Nanobody design against an ERCC4 domain-containing protein

Target sequence: MKLAKYKACICEGSAEEAIMDVLIDNHLLIFEREEMLEEQVIRCREGKKFEEKYLRKGFMDKISVIRVLDSRRENFKISKAYENKVDVINVITAPEIEMLIIYNEGKYDDFKKSKLKPSDYCKRNHKMKEVKTYSFVKKYFSNPAILMDAIKKYYEMSRIPKGEYTLLDLINYNNS

Starting nanobody, numbered sequentially along the chain: EVQLVESGGGLVQAGGSLRLSCVASGITISNHVMAWYRQPPGNERDWVATIKGSKSYYADSVKGRFTVSRDNAKNTLYLQMNSLEPEDTATYYCWDLRNIIWGQGTLVTVSS

Predicted structure:
Amino acid sequence: MKLAKYKACICEGSAEEAIMDVLIDNHLLIFEREEMLEEQVIRCREGKKFEEKYLRKGFMDKISVIRVLDSRRENFKISKAYENKVDVINVITAPEIEMLIIYNEGKYDDFKKSKLKPSDYCKRNHKMKEVKTYSFVKKYFSNPAILMDAIKKYYEMSRIPKGEYTLLDLINYNNS
Amino acid sequence: EVQLVESGGGLVQAGGSLRLSCVASGITISNHVMAWYRQPPGNERDWVATIKGSKSYYADSVKGRFTVSRDNAKNTLYLQMNSLEPEDTATYYCWDLRNIIWGQGTLVTVSS
Repeated sequence: MKLAKYKACICEGSAEEAIMDVLIDNHLLIFEREEMLEEQVIRCREGKKFEEKYLRKGFMDKISVIRVLDSRRENFKISKAYENKVDVINVITAPEIEMLIIYNEGKYDDFKKSKLKPSDYCKRNHKMKEVKTYSFVKKYFSNPAILMDAIKKYYEMSRIPKGEYTLLDLINYNNS
Repeated sequence: EVQLVESGGGLVQAGGSLRLSCVASGITISNHVMAWYRQPPGNERDWVATIKGSKSYYADSVKGRFTVSRDNAKNTLYLQMNSLEPEDTATYYCWDLRNIIWGQGTLVTVSS
């Protein structure tokens, strides 16, 4: 994966933001926090608002907009005036972030038998009901080996549509 | 069998120095992203330093005092720890990103 000099990391929710913060703070990504706009994960779901805040007036370098999504349905349109300055890259965590935790708890087979959605499965399990919160995810994945194992398993299990990536593609995993 | 084995821990007085070693076997670590973590008594495992390509990164609490390095000929990761403080007391662990493995740890005790 080739990225521009500057990155705009955009997360859809608090769980994804926590995961990205764990990865960047442990230096596991193929880029560093200093390369990110505002040196932080950005909450910006619309391309037009992104243009207004970051692309108007004088930004000279190309930006890789990395959208970290638990859903693949949202559009992020950049106007034609800025097409040359922005690459939009969609990175799919898992179909649902809950799958990382379900796997790590050894509950995948039980989850499959339940035929529930990951979110519904987690709501039925008292230990997992806060799985979408920043603080829960940040603490749960504070050990980088646990997070990395979960990300690898997601990549191995997932079918990724053409032009989309997983978290493993952002991680310095096979490039070391 | 892939293994990481730490050594070089021990008792040292505040202001002193130690050099930790992490010898890898079953893999060649010359281009791996590798890190040192530490676990103070009764606390969680905290990040200390990472070596990534030609760059090294450090936690704020150790920056300027600790240096991570690698000797490719010996397949060994090092942590040079200078100006040690009692707060540096912990079990130090070596970690390899590519294989997602930990060493067994080496205890460092810094006395006042």

All structures and binding outcomes here come from computational prediction, and none has been measured experimentally.

Trial 1. Editing Asn31 to Tyr (CDR1) and Lys52 to Phe (CDR2) is strongly disfavored by the calculation. The variant has no reliable placement on the target. Asn31 has no stable contact to lose, but Lys52 forms a salt bridge with target Glu32 and hydrogen-bonds to the backbone of target His27 and Leu29. Phe can do neither, a plausible cause, although the edits are not separated.

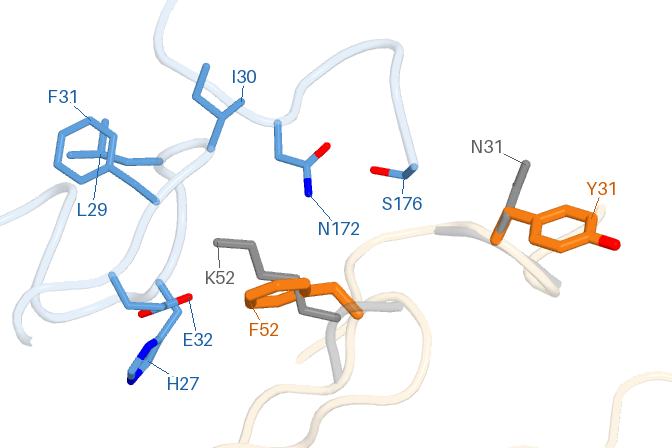
Lys52 to Phe and Asn31 to Tyr, overlaid on the earlier pose near target His27, Leu29 and Glu32, with old side chains gray, new ones orange and target residues blue. Here and below, any dashes link polar atoms that lie close in one sampled model; the description keeps to bonds found in a majority of the models.

Trial 2. Val33 to Asn, in CDR1, is strongly favored and becomes the incumbent. Val only rests against target Asn172. Asn hydrogen-bonds to that residue's side chain and backbone, pairs backbone to backbone with target Tyr173, and touches target Asn174. Binder Asn31 and Lys52 gain backbone hydrogen bonds to target Asn175, while binder Tyr57 loses its bond to target Glu32. An amide, which both donates and accepts hydrogen bonds, appears to suit this Asn-rich C-terminal tail.

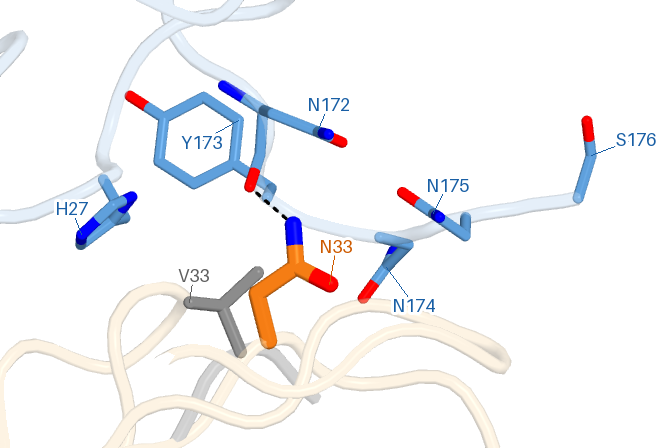
Val33 to Asn beside target Asn172, Tyr173, Asn174 and Asn175.

Trial 3. Gly53 to Ile, in CDR2, is heavily disfavored against the incumbent. Gly only grazes target Asn175, and with Ile no dependable complex emerges. That faint contact does not explain so large a drop.

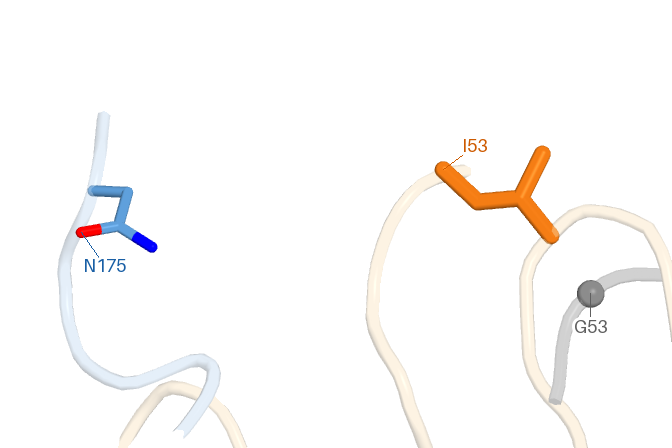
Gly53 to Ile near target Asn175.

Trial 4. The calculation strongly disfavors Tyr57 to Leu (CDR2) with Trp95 to Val and Leu97 to Asp (both CDR3). The binder adopts a different pose, and Leu57 leaves target His27 and Glu32, just brushing target Pro144. Trp95 covers target Leu28, Pro144, Ala145 and Met148, whereas Val makes no lasting contact. Leu97 lies against target Leu28, Met148, Ile171 and Tyr173, whereas Asp ends up near the like-charged target Asp149. Lost hydrophobic burial and charge repulsion may both contribute.

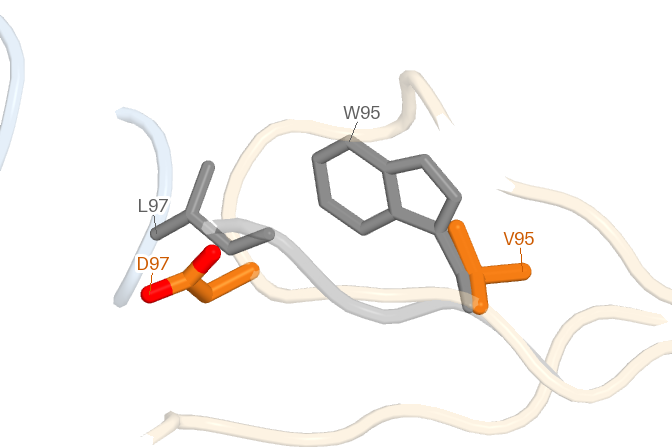
Leu97 to Asp and Trp95 to Val, with the old binder overlaid on the new pose and no target residue near enough to draw.

Trial 5. Asn33 to Ile, Gly53 to Glu and Tyr57 to Asp are together strongly disfavored. The binder's position becomes uncertain. Ile cannot reproduce Asn33's side-chain hydrogen bonds, and Asp57 replaces a ring beside target Glu32 with a potentially repelling charge. The share of each edit is unknown.

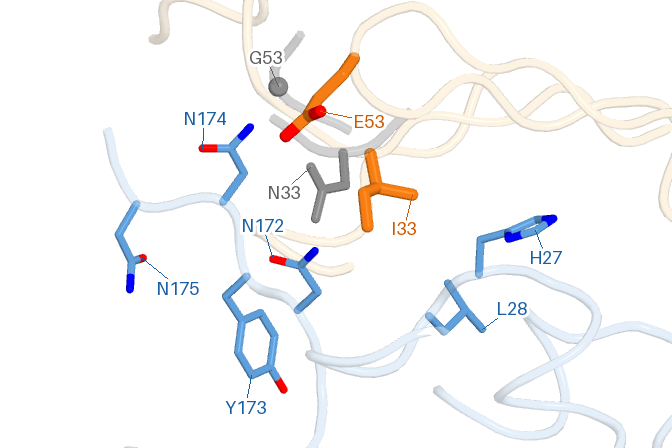
Asn33 to Ile and Gly53 to Glu near target His27, Leu28 and Asn172 to Asn175.

Trial 6. Pairing Asn33 to Pro with Lys52 to Leu is greatly disfavored. No trustworthy binding mode is found. Pro lacks both the side-chain amide and the backbone NH that Asn can offer the target's tail, and Leu has no charge to pair with target Glu32. Either loss could matter.

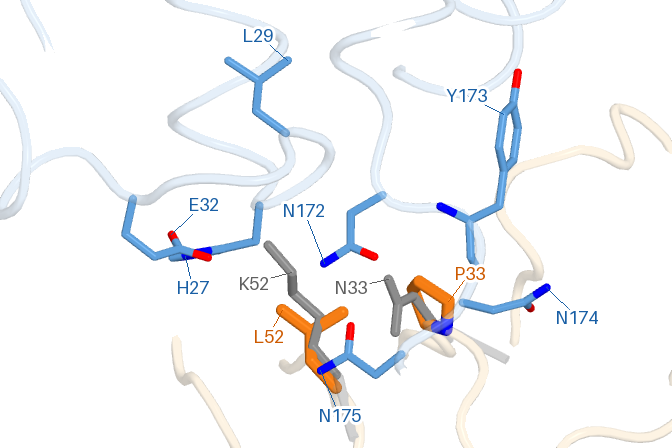
Lys52 to Leu and Asn33 to Pro, overlaid on the earlier pose near target His27, Glu32 and Asn172.

Trial 7. Asn31 to Phe, Asn33 to Leu and Leu97 to Ile are strongly disfavored as a set. Phe31 loses the backbone bond to target Asn175, and Leu33 trades the tail hydrogen bonds for contact with target Leu28. Ile97 keeps target Leu28 and Tyr173 and gains a backbone bond to target Lys152, but leaves target Met148 and Ile171. Binder Tyr57 regains its bond to target Glu32, yet the looser hold on the tail probably outweighs these gains.

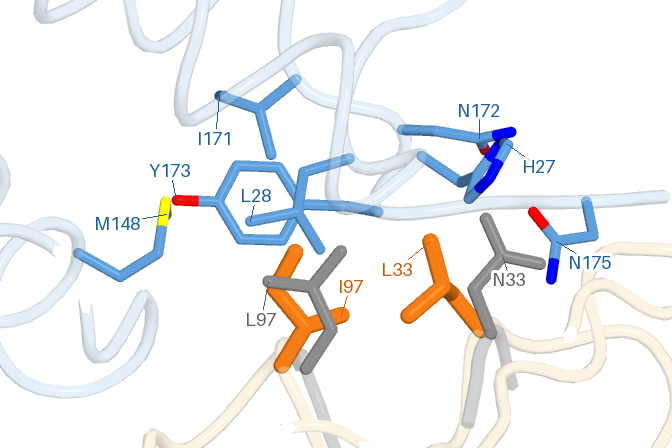
Leu97 to Ile and Asn33 to Leu among target Leu28, Met148, Ile171, Asn172 and Tyr173.

Trial 8. Asn33 to Asp with Leu97 to Met is heavily disfavored. The modelled complex is unreliable, though both edits look conservative. Asp keeps Asn's shape but exchanges its hydrogen-bond donor for a negative charge, while Met is more flexible than Leu and may fit the hydrophobic patch less snugly.

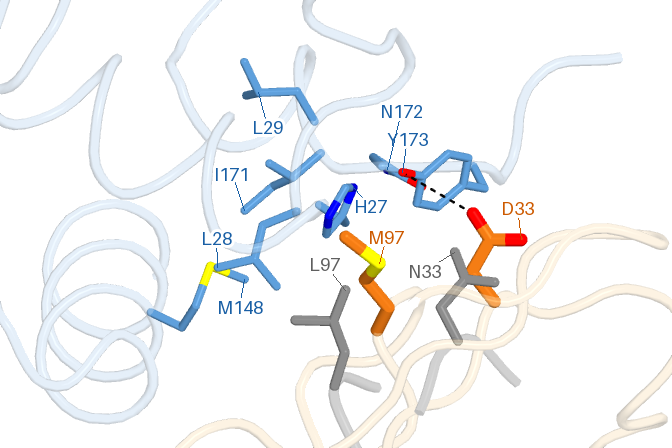
Leu97 to Met and Asn33 to Asp near target Leu28, Met148 and Asn172.

Trial 9. The calculation strongly disfavors Tyr57 to Phe with Trp95 to Phe. Phe57 keeps target Glu32 but loses target His27, and the smaller ring at 95 keeps target Leu28 and Met148 but misses Pro144 and Ala145. The pose shifts, forming some new contacts while binder Asn31 and Asn33 lose bonds to the tail's backbone. Aromatic character alone seems insufficient for this pair.

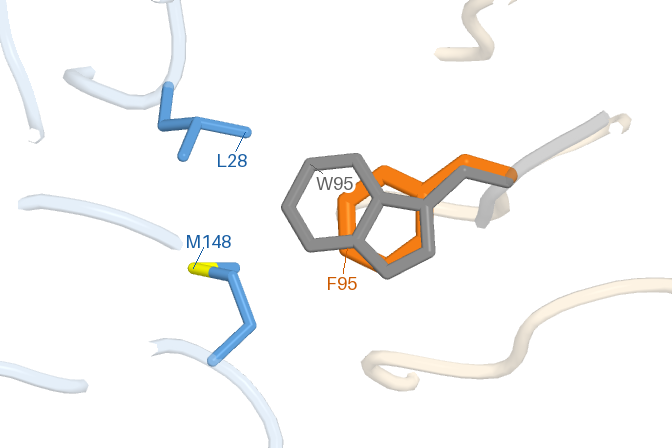
Trp95 to Phe by target Leu28 and Met148, with the old binder overlaid on the new pose.

Trial 10. Tyr57 to His and Ile100 to Leu (CDR3) are disfavored by a wide margin. His57 preserves the contacts with target His27 and Glu32. Leu100, however, leaves target Ala145, Met148 and Asp149 for target Lys152, and binder Lys52 loses its backbone bond to target Asn175. Lost cover of the helix around Ala145 may be responsible, but neither edit is tested alone.

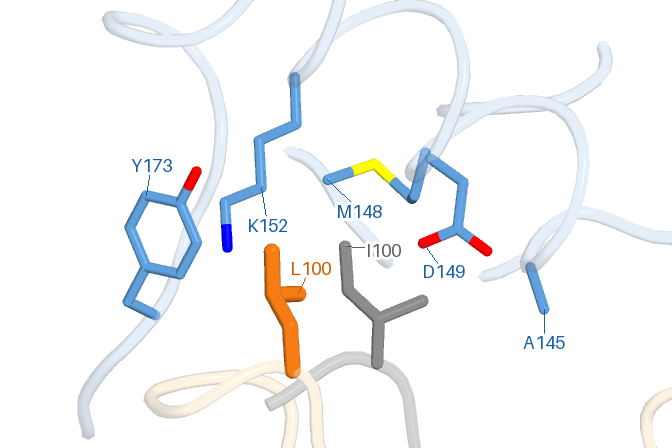
Ile100 to Leu near target Ala145, Met148, Asp149 and Lys152.

Trial 11. Combining Asn31 to Tyr, Gly53 to Tyr and Leu97 to Phe is strongly disfavored. The prediction cannot place this binder with confidence. Large rings replace two small residues beside target Asn175 and the Leu fitted against target Leu28 and Met148, so crowding is possible.

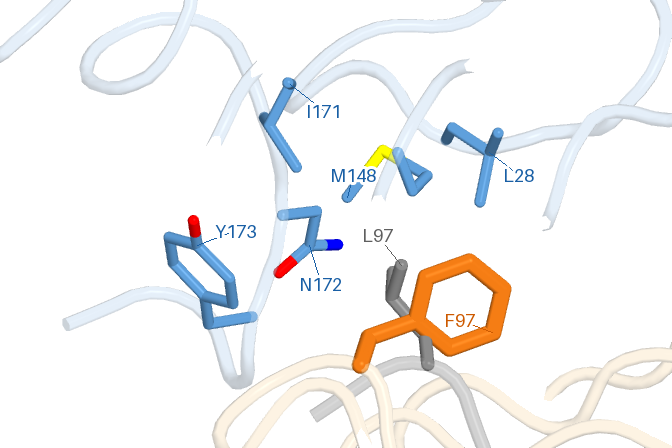
Leu97 to Phe among target Leu28, Met148, Ile171 and Tyr173.

Trial 12. His32 to Arg (CDR1) with Lys52 to Met is greatly disfavored. No convincing pose results. His32 only skims target Tyr173 and Asn174, so the more evident loss is at 52, where Met approximates Lys's length but lacks the charged amine that binds target Glu32 and the nearby backbone.

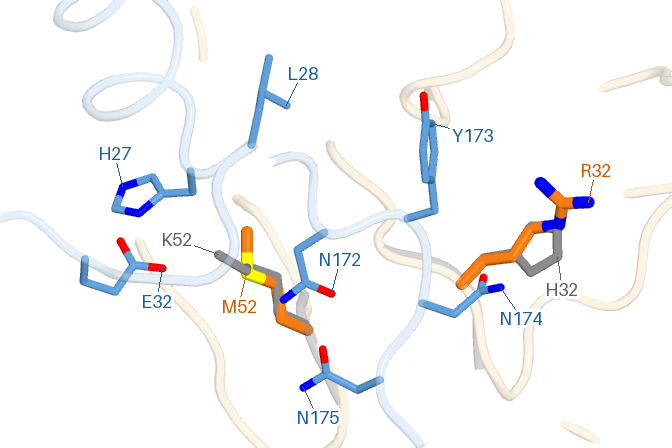
Lys52 to Met and His32 to Arg, overlaid on the earlier pose near target His27, Glu32, Tyr173 and Asn174.

Trial 13. Asn33 to Ser and Leu97 to Tyr are strongly disfavored. Ser retains the bonds to the backbone of target Asn172 and Tyr173, but loses the bond to Asn172's side chain and the surrounding packing. Tyr97 keeps only target Leu28, giving up Met148, Ile171 and Tyr173. A new bond from binder Arg98 to target Asn174 apparently cannot make up for the poorer fit.

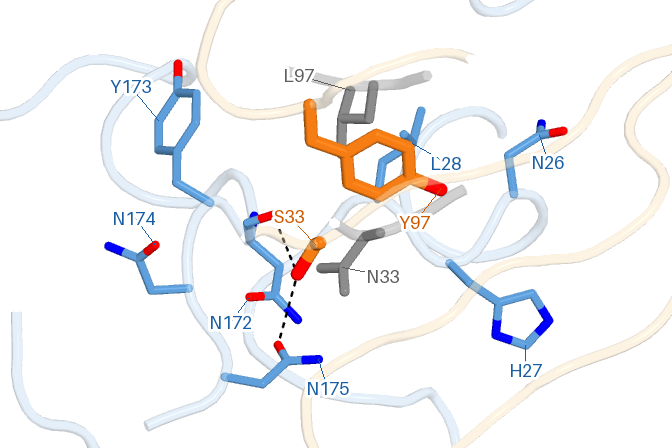
Asn33 to Ser and Leu97 to Tyr near target Leu28, Asn172 and Tyr173.

Trial 14. Ile29 to Leu (CDR1), Gly53 to Ile and Ile100 to Asn are favored by the calculation, and all three enter the incumbent. Asn100 gives up target Met148 but hydrogen-bonds to target Asp149 and the backbone of target Ala145, suggesting that this helix surface welcomes a polar partner. Ile53 lies against target Asn175, and residue 29 has no stable contact before or after. Binder Arg98 gains a bond to target Asn174 and binder Trp102 reaches target Pro144, while binder Asn31 and Asn33 lose some tail packing. Since Ile53 alone is disfavored in trial 3, its effect appears to depend on the accompanying edits.

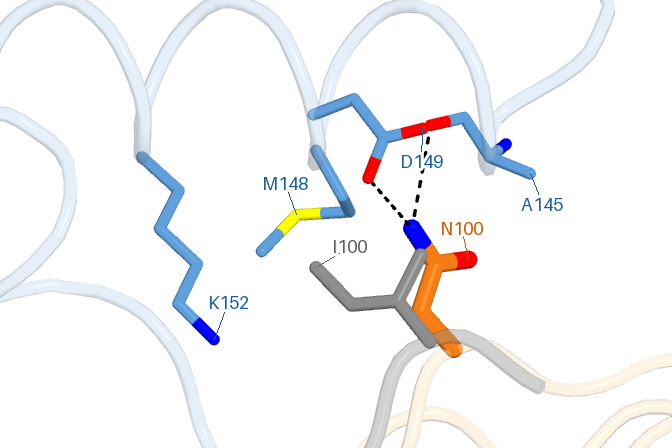
Ile100 to Asn beside target Ala145, Met148, Asp149 and Lys152.

Trial 15. Thr50 to Arg (CDR2), Arg98 to Asn and Asn100 to Arg are strongly disfavored against the incumbent. The complex is no longer well defined. The edits replace Thr50's contact with target His27, Arg98's with target Tyr173 and Asn174, and Asn100's hydrogen bonds to the helix. Arg100 could in principle pair with target Asp149, but long side chains at 50 and 100 may not fit.

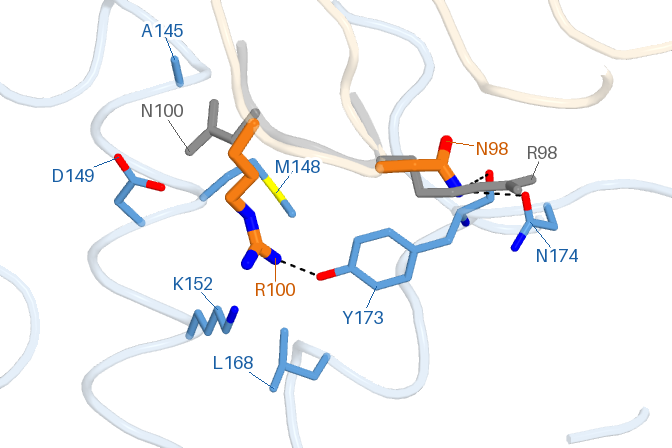
Asn100 to Arg and Arg98 to Asn near target Ala145, Asp149, Tyr173 and Asn174.

Trial 16. The calculation favors Asn31 to Asp with Ile53 to Ala, and both are carried forward. Ala53 stays against target Asn175 and adds a backbone hydrogen bond to it, perhaps because a smaller side chain allows closer approach. Asp31 lightly touches the tail, where Asn31 no longer has a stable contact. Binder Asn33 swaps its bond to the backbone of target Asn172 for one to that of target His27. Binder Lys52 gains a bond to the backbone of target Leu29, and binder Arg98 loses its bond to target Asn174. Credit cannot be divided between the edits.

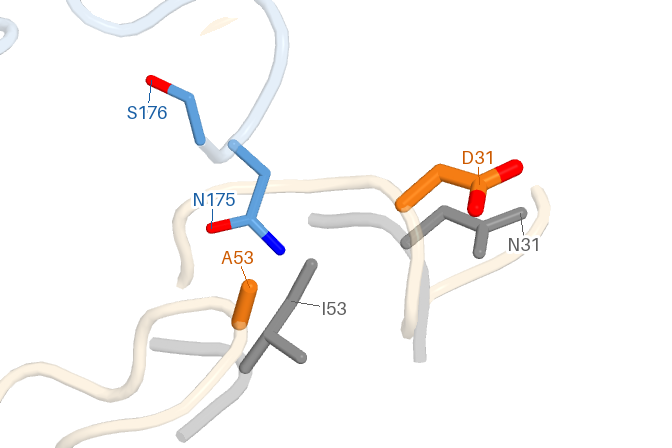
Ile53 to Ala and Asn31 to Asp beside target Asn175 and Ser176.

The best design overall comes from trial 16. It is strongly favored over the start, has a confidently predicted interface, and carries Ile29 to Leu, Asn31 to Asp, Val33 to Asn, Gly53 to Ala and Ile100 to Asn.

Final sequence: EVQLVESGGGLVQAGGSLRLSCVASGITLSDHNMAWYRQPPGNERDWVATIKASKSYYADSVKGRFTVSRDNAKNTLYLQMNSLEPEDTATYYCWDLRNNIWGQGTLVTVSS

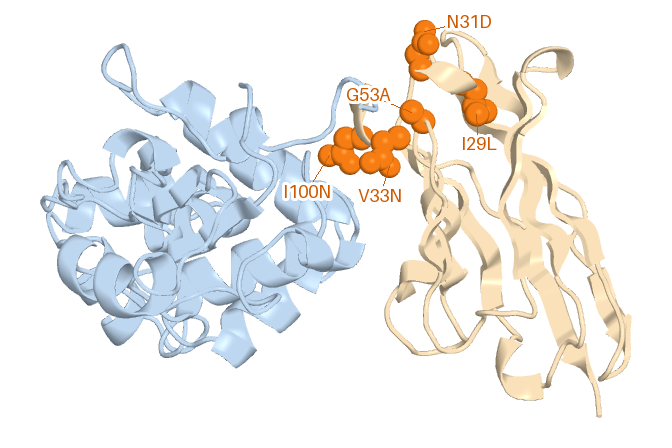
The final complex, target pale blue and binder pale orange, with side chains that differ from the start as orange spheres.

The predictions favor a binder with a hydrophobic center and polar edges. Binder Trp95 and Leu97 cover the target patch around Leu28 and Met148, with framework Tyr37 and Trp102 against target Pro144. Binder Lys52 supplies a positive charge for target Glu32 and a donor for the nearby backbone, while binder Trp47, Thr50 and Tyr57 surround target His27.

At the edges, the predictions favor hydrogen bonding. Asn at binder position 33 is the only gain isolated to one edit, and its partner ends up being the backbone of target His27. Binder Asn100 bonds to target Ala145 and Asp149. The target's tail is held by binder Arg98 at Tyr173 and by the backbones of binder Ser30, His32 and the small Ala53 at Asn175.

The predictions argue against removing the charge at binder position 52, shrinking Trp95, or replacing Asn33, Tyr57 or Leu97, even with close relatives. These cautions rest on combined edits, so the cost of each substitution alone remains uncertain.